# Swap by swap: a minibinder for a 4'-phosphopantetheinyl transferase domain

The target is a 4'-phosphopantetheinyl transferase domain-containing protein from Saccharomycetales.

Target sequence: MSRIRGLGTDILHVSRIEKIFKRGPEPFSISKHVTKLAERVLNPHKELPVFQDYRNQNTDSGFRECVRLFATSWASKEAVYKCLDPAEQRKFSMAHWYKQNDQHGRPFIIGPQYSKIHPMDKFLLSVSHDADLVTATVIRSEDGDPISGLSEAGIRQTTP

Starting minibinder: MRKAERFFGDFEFDFEEYLEEYEEYVRERGEEARREGLREFLLEAMRRQIARKGLNPPRAILLEGEVKAAIEQFLSEKFS

This is the structural model for those sequences.
Amino acid sequence: MSRIRGLGTDILHVSRIEKIFKRGPEPFSISKHVTKLAERVLNPHKELPVFQDYRNQNTDSGFRECVRLFATSWASKEAVYKCLDPAEQRKFSMAHWYKQNDQHGRPFIIGPQYSKIHPMDKFLLSVSHDADLVTATVIRSEDGDPISGLSEAGIRQTTP
Amino acid sequence: MRKAERFFGDFEFDFEEYLEEYEEYVRERGEEARREGLREFLLEAMRRQIARKGLNPPRAILLEGEVKAAIEQFLSEKFS
């Protein structure tokens, strides 16, 4: 039996990410502030290499893919943050998490370090896009106690 | 006239006001305004203002990124 332990949602204007990426004296393709921001948000193994491949295209299409990847990853991770207990929120790092799509195109989000500590926790992710908006919704569920079904059948207040 | 720029989450940052403060600060010390000195002055002001907002870390990081980019743009315009 799974129990809902948290719910998080976030909404973001994609054009805000575009403006951030274009801001500053350097062009997007070589901007140091974009590099540093991407490193703080994107997973270095699963997300940052894909971002950099799009960025290196040095095209309008590559730029748009960078914006979509970053916006979606950020919104999903903000939603994850909102699902966490305070102890885990205090040590949260966006770069430790990554979002991908499964073979059916469904998004999922994983924090490998988190999962080692909380193996019974699962994160359900849904992402929607409409025009300039991205929204992400995350549910944190915890798989049930394997023995929980026995406790109520045998326990009662019979002594005092 | 108000010159503050608005950022993510309705955060406002008044670059010209901080420039005036920085210029007074260096004048009182007998120093000259320099690009790197102004950068650090603006970054410190940014950190103080963002800290007061009490934002979730992901939101603070995104806001910092936006303001830092604007700081570099402002410096380029003032010291080109």
């Amino acid at each position: 039996m799974s129990r809902i332990r948290g719910l998080g949602t976030d909404i973001l204007h994609v054009s805000r990410i575009e403006k951030i990426f274009k801001r500053g004296p350097e062009p997007f393709s070589i901007s140091k502030h974009v590099t540093k921001l991407a490193e703080r948000v994107l997973n270095p193994h699963k997300e940052l290499p894909v971002f950099q491949d799009y960025r290196n295209q040095n095209t309008d299409s590559g730029f748009r893919e960078c914006v979509r990847l970053f916006a979606t990853s950020w919104a999903s991770k903000e939603a994850v943050y909102k699902c966490l207990d305070p102890a885990e929120q205090r040590k949260f790092s966006m770069a430790h998490w990554y979002k991908q799509n499964d073979q059916h195109g469904r998004p999922f989000i994983i924090g490998p370090q988190y999962s080692k500590i909380h193996p019974m926790d699962k994160f359900l992710l849904s992402v929607s896009h409409d025009a300039d908006l991205v929204t992400a919704t995350v549910i944190r569920s915890e798989d049930g106690d394997p023995i929980s079904g026995l406790s109520e059948a045998g326990i009662r207040q019979t002594t005092p | 006239m108000r010159k503050a720029e608005r950022f993510f989450g309705d955060f406002e940052f008044d670059f010209e006001e901080y420039l005036e403060e920085y210029e007074e600060y260096v004048r009182e010390r007998g120093e000259e305004a320099r690009r790197e000195g102004l950068r650090e002055f603006l970054l410190e002001a940014m950190r103080r203002q963002i800290a007061r907002k009490g934002l979730n870390p992901p939101r603070a990081i995104l806001l910092e990124g936006e303001v830092k980019a604007a700081i570099e743009q402002f410096l380029s315009e003032k010291f080109s």

Every structure and every effect on binding here is a computer model's judgment, not a measurement.

## Helix 1 and the edges of the interface

What does E17R, a charge reversal in the binder's helix 1, do?

Prediction: Computed binding goes up. Neither side chain holds a contact with the target, although binder Ala70 now rests against target Arg23, so any effect seems indirect. E17R joins the baseline, the best design so far, on which each step builds.

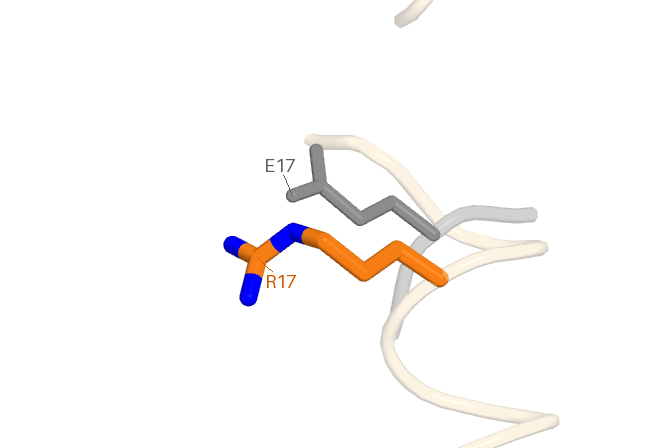
E17R, with the old side chain gray and the new one orange; target residues, otherwise blue, are too distant to appear. Dashes in these pictures mark polar contacts in a single prediction; the discussion ignores those that don't recur across predictions.

How about F8Y in strand 1 together with S76K in helix 3?

Prediction: The pair is predicted to be damaging and is dropped. Position 8 still meets target Arg16, and position 76 target Pro25. Binder Glu72 gains packing with that proline, but binder Ala70 leaves target Arg23, and binder Gln73 loses a hydrogen bond to the target's Gly24 backbone. Either swap could be responsible.

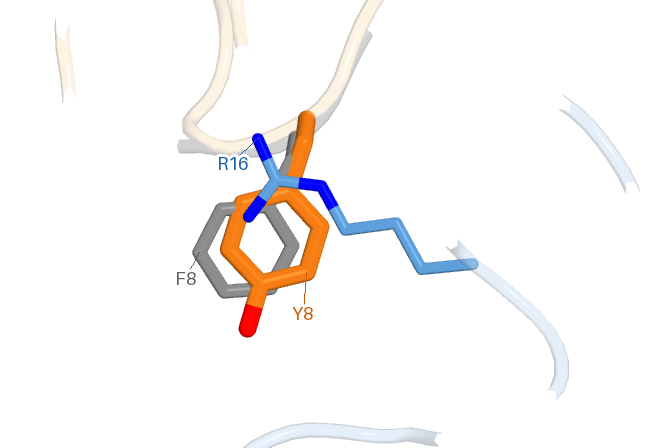
F8Y beside target Arg16.

## Where helix 3 begins, and along its face

What happens with N56Y and P57L, where a binder loop enters helix 3?

Prediction: Predicted affinity decreases sharply, so the baseline stands. Binder Asn56 normally hydrogen-bonds to target Glu78, and both original residues lie against target Tyr81. The model cannot place the variant reliably; perhaps this junction needs compact side chains or proline's rigidity.

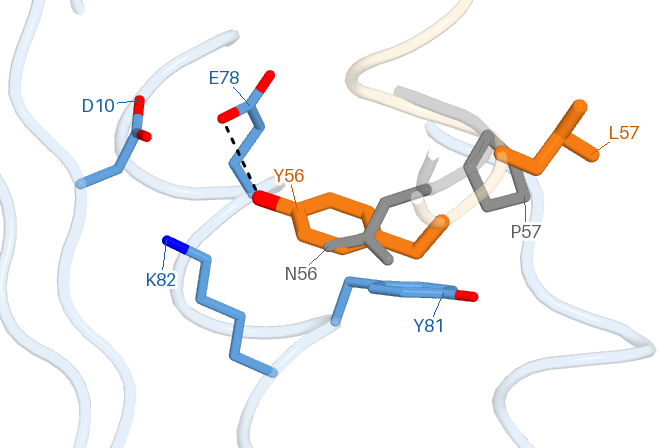
N56Y and P57L with target Asp10, Glu78, Tyr81 and Lys82.

What if R59Q and K68E replace two positive side chains on helix 3?

Prediction: The design is more likely to bind, by the model, and both swaps stay. Binder Arg59 forms salt bridges with target Asp10 and Glu78, but sits near the target's positive Arg16 and Lys82. Neutral glutamine keeps the packing against target Trp74 and Glu78 and hydrogen-bonds to the latter. Position 68 trades a like-charge neighbour, target Arg40, for a salt bridge with target Lys36. Reduced repulsion at either site could explain the gain.

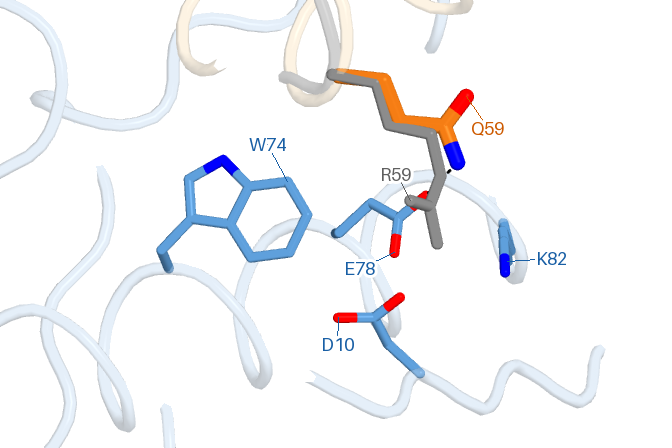
R59Q among target Asp10, Trp74, Glu78 and Lys82.

Does E72V, farther along helix 3, change anything?

Prediction: Predicted binding is essentially unchanged, and the baseline keeps Glu72. The glutamate only grazes target Pro25, while valine brushes target Gly24, Pro25 and His33, and binder Ala69 gains contact with target Ile20. Position 72 appears peripheral.

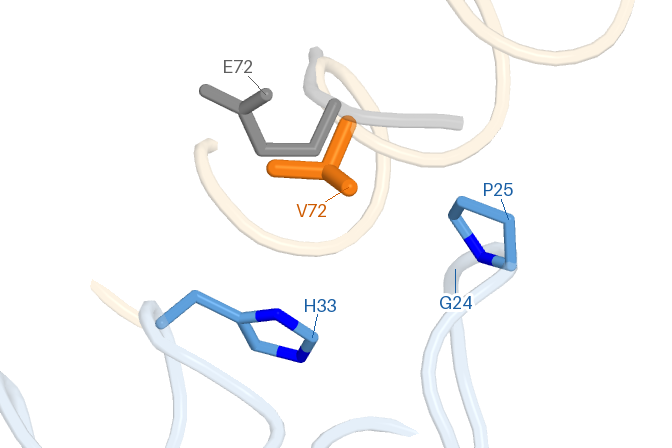
E72V near target Gly24, Pro25 and His33.

## The middle of the interface

How does I61Q, a polar swap early in helix 3, fare?

Prediction: Computed binding goes down steeply, and the swap is discarded. Binder Ile61 lies against target Arg40 and Met94; glutamine keeps only the methionine. Target Arg40 also switches its salt bridge from binder Glu64 to Glu68. Isoleucine's nonpolar bulk probably suits this patch better than an amide does.

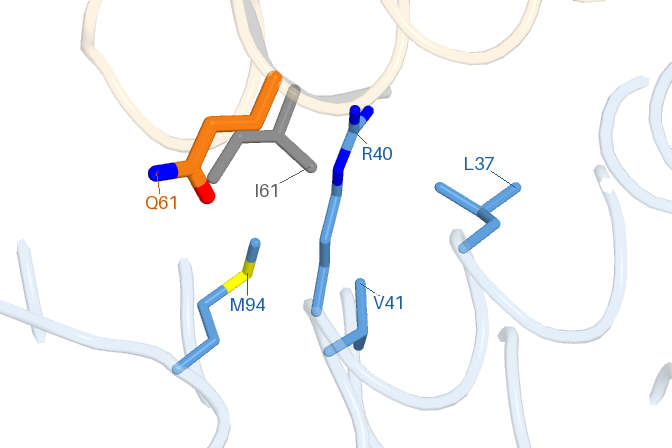
I61Q with target Leu37, Arg40, Val41 and Met94.

What comes of reversing a helix 3 charge with E66R?

Prediction: Predicted binding is greatly reduced. Binder Glu66, which stays, packs against target Arg16 and Ile20 and forms a salt bridge with the arginine. The variant has no dependable docking position, plausibly because an attractive pair becomes two positive charges.

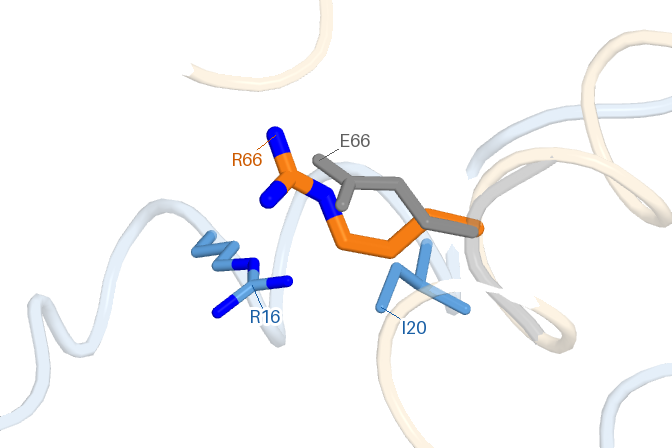
E66R laid onto the earlier design's pose, beside target Arg16 and Ile20.

And L62M, which exchanges one hydrophobic side chain for another?

Prediction: The swap is predicted to be tolerated, without a gain, so the baseline retains Leu62. Both side chains nestle against target Arg16, Ile17, Phe70 and Trp74, though binder Gln59 loses its packing on that tryptophan. Methionine's similar size and greasiness seem sufficient for this pocket.

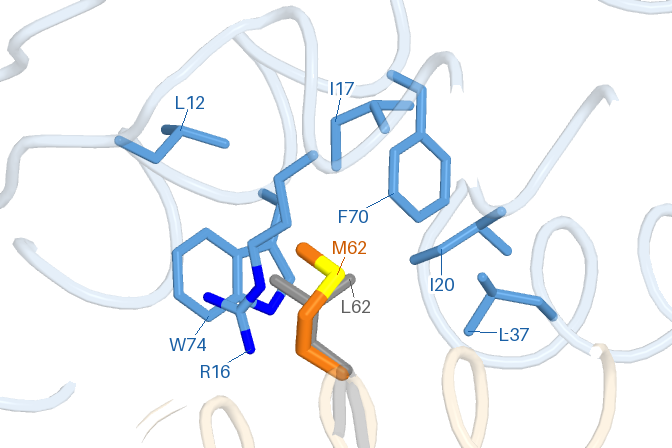
L62M among target Leu12, Arg16, Ile17, Ile20, Leu37, Phe70 and Trp74.

What do P58S, I61L and L62H do together?

Prediction: By the model, this variant is far less likely to bind, and it is set aside. Binder Pro58 normally touches target Trp74, Glu78, Tyr81, Phe92 and Met94, with binder Ile61 and Leu62 covering neighbouring patches. No trustworthy complex emerges after the swaps. Polar serine and histidine may suit this largely nonpolar surface poorly, but the step isolates none of the three.

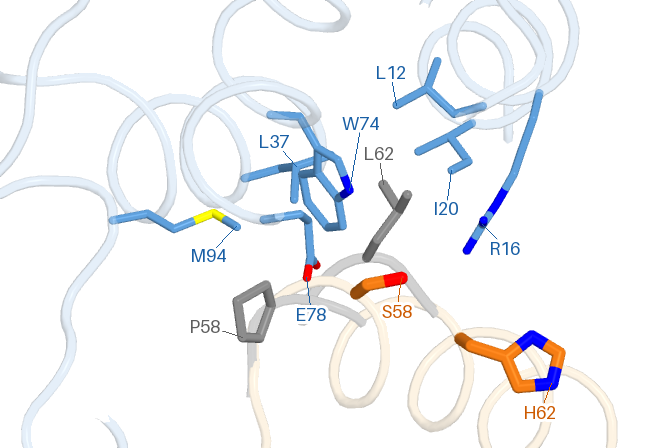
P58S and L62H with target residues including Ile20, Trp74, Glu78 and Met94.

## Around target Arg16 and Arg23

What follows from adding two acids, G9E in a loop and Q73D in helix 3?

Prediction: Computed binding holds about level, and neither is kept. Position 9 has no lasting target contact either way. Binder Gln73 hydrogen-bonds to target Arg23; aspartate makes that a salt bridge and also bonds to the target's Gly24 backbone. Binder Ala69 and Glu72 gain packing while Ala70 loses it. An extra salt bridge evidently need not bring a net gain.

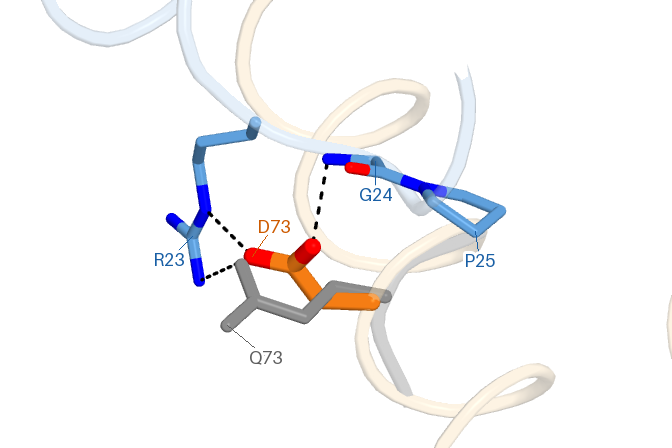
Q73D with target Arg23, Gly24 and Pro25.

How does L63E, an acid near target Arg16, turn out?

Prediction: It is predicted to be highly damaging, so binder Leu63 remains. Both side chains only skim target Arg16. The losses lie next door: binder Ile61 parts from target Met94, and binder Leu62 from target Phe70. The leucine at 63 may support the binder's fold and so position its neighbours.

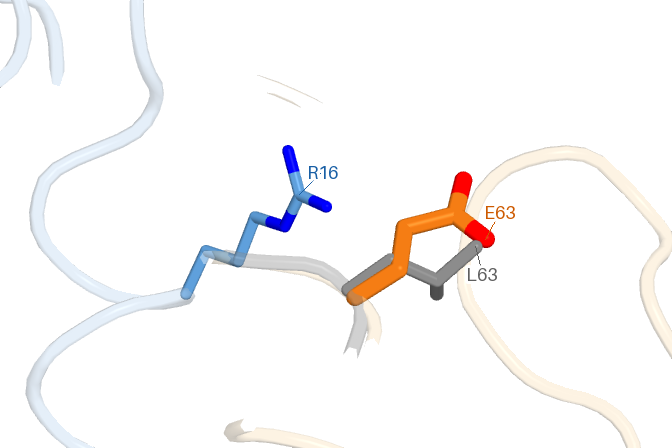
L63E beside target Arg16.

What about combining L62A with E66I?

Prediction: Predicted affinity decreases substantially, and the baseline is unaltered. Alanine is much shorter than the leucine that reaches target Ile17, Phe70 and Trp74, and isoleucine cannot form a salt bridge with target Arg16. Either could matter, but the model's placement is too uncertain to show new contacts.

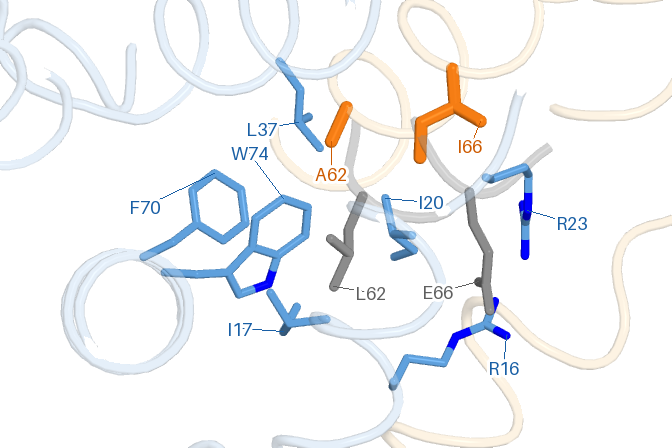
L62A and E66I with target residues including Arg16, Ile17, Ile20, Phe70 and Trp74.

What is the effect of the adjacent swaps G65A and E66Q?

Prediction: Predicted binding is reduced, and both are dropped. Binder Gly65 scarcely reaches target Ile20 and Leu37, whereas alanine presses on the leucine. Glutamine at 66 keeps its packing but offers target Arg16 a hydrogen bond in place of a salt bridge, and binder Ala70 loses target Arg23. The missing charge or crowding by the added methyl could be the cause.

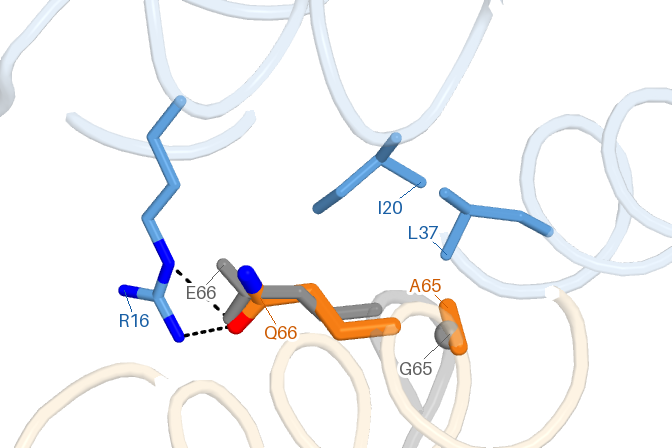
G65A and E66Q with target Arg16, Ile20 and Leu37.

How does the interface respond to A69V, a larger side chain on helix 3?

Prediction: Computed binding goes down, so alanine stays. Binder Ala69 touches target Arg23 and His33. Valine keeps only the arginine, though binder Glu72 gains contact with target Pro25. A branched side chain may fit this spot less closely.

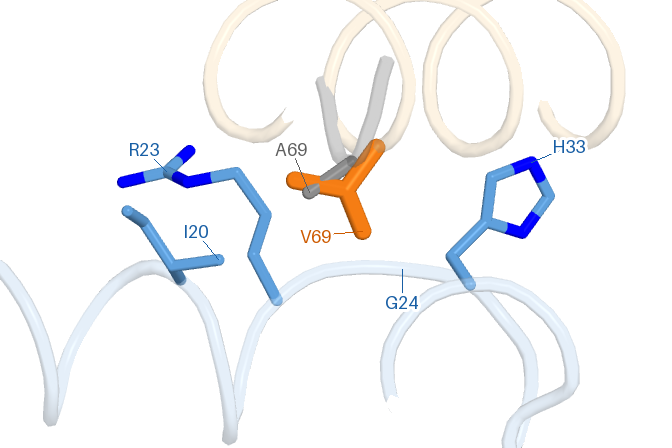
A69V with target Ile20, Arg23, Gly24 and His33.

## Across helix 3 and its flanks

What happens when P58F, E66F and A69H put three aromatic rings on helix 3?

Prediction: The model makes binding much less likely, and none is adopted. Phenylalanine at 58 keeps proline's packing partners and adds target Lys77, but the backbone hydrogen bond to target Trp74 disappears. Position 66 abandons target Arg16 and Ile20, and position 69 loses target His33. The binder shifts, breaking the links from its Glu5 to target Arg23 and its Asn56 to target Glu78. The combined bulk may unseat the helix.

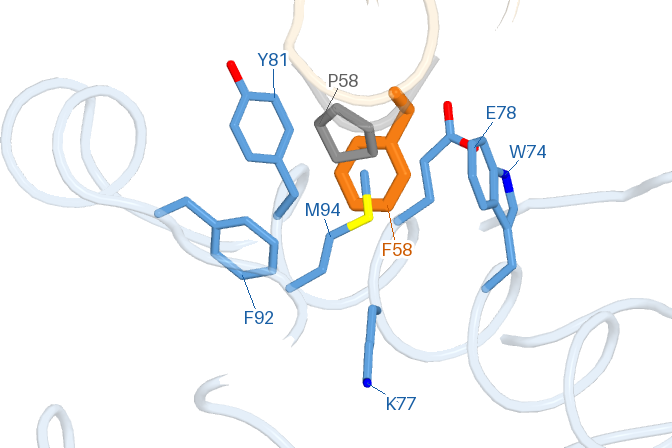
P58F among target Trp74, Lys77, Glu78, Tyr81, Phe92 and Met94.

What do F8Y in strand 1, L19F in helix 1 and E68V in helix 3 add up to?

Prediction: Predicted affinity increases, and all three enter the baseline. Binder Tyr8 leans on target Arg16, where this baseline's Phe8 has no persistent contact. Position 19 makes no stable target contact before or after. Valine at 68 gives up the salt bridge with target Lys36 and just brushes target His33, so that bridge appears dispensable here. No single swap earns the credit, and F8Y also belongs to an earlier unfavorable pair.

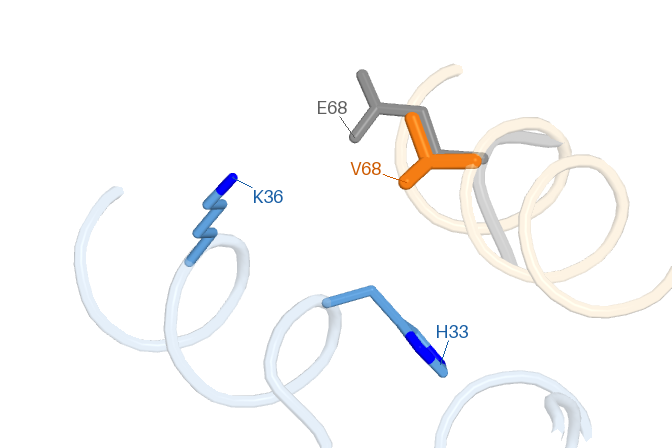
E68V near target His33 and Lys36.

How do I61V and E64P, both facing target Arg40, play out?

Prediction: Together they are predicted to be severely damaging, and the baseline stands. Binder Ile61 contacts target Arg40 and Met94, while binder Glu64 pairs with the arginine's charge. The variant finds no convincing bound position. Valine is shorter, and proline both removes the charge and may distort the helix.

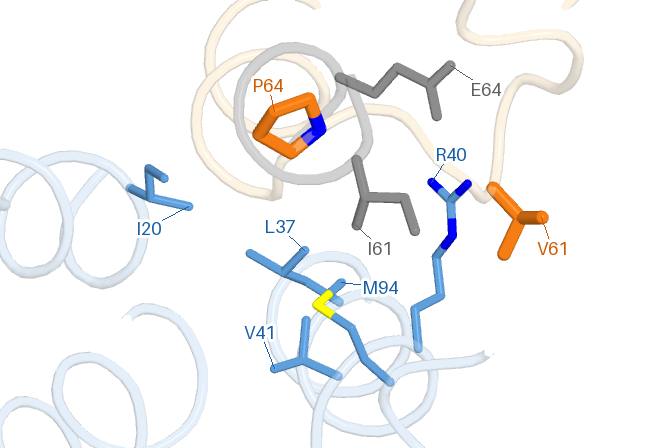
I61V and E64P laid onto the earlier design's pose, with target Ile20, Leu37, Arg40, Val41 and Met94.

## What this target wants

The best design carries F8Y, E17R, L19F, R59Q and K68V, and its predicted binding is greatly improved over the start.

Final sequence: MRKAERFYGDFEFDFERYFEEYEEYVRERGEEARREGLREFLLEAMRRQIARKGLNPPQAILLEGEVVAAIEQFLSEKFS

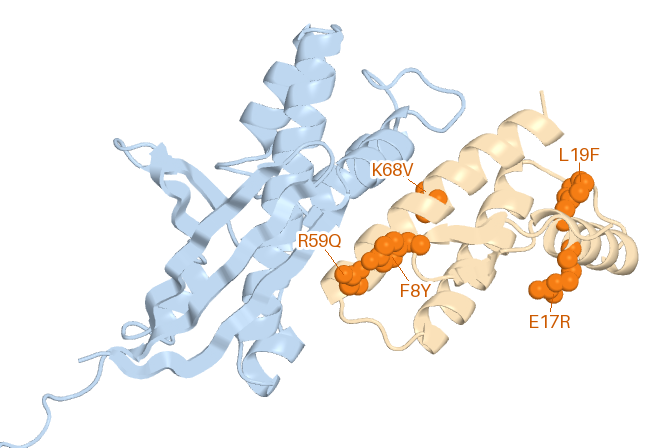
The final complex, with the target pale blue, the binder pale orange and side chains that differ from the start as orange spheres.

The predictions favor a nonpolar anchor on the binder's helix 3: Pro58 against target Trp74, Tyr81, Phe92 and Met94, Ile61 against target Arg40 and Met94, and leucine or methionine at 62 against target Ile17, Phe70 and Trp74. Binder Leu63 seems to provide indirect support.

Around that anchor, they favor acids facing arginines. Binder Glu66 with target Arg16 is the best-supported pair, while binder Glu64 and Glu5 meet target Arg40 and Arg23. Neutral amides at binder positions 56 and 59 hydrogen-bond to target Glu78, and a small alanine suits 69. Positions 68, 72 and 73 look more permissive.

By the model, the things to avoid are polar swaps in or beside the anchor, loss of the acid at 66, extra bulk at 69 and, less certainly, proline in mid-helix or positive charges near the target's arginines and lysines.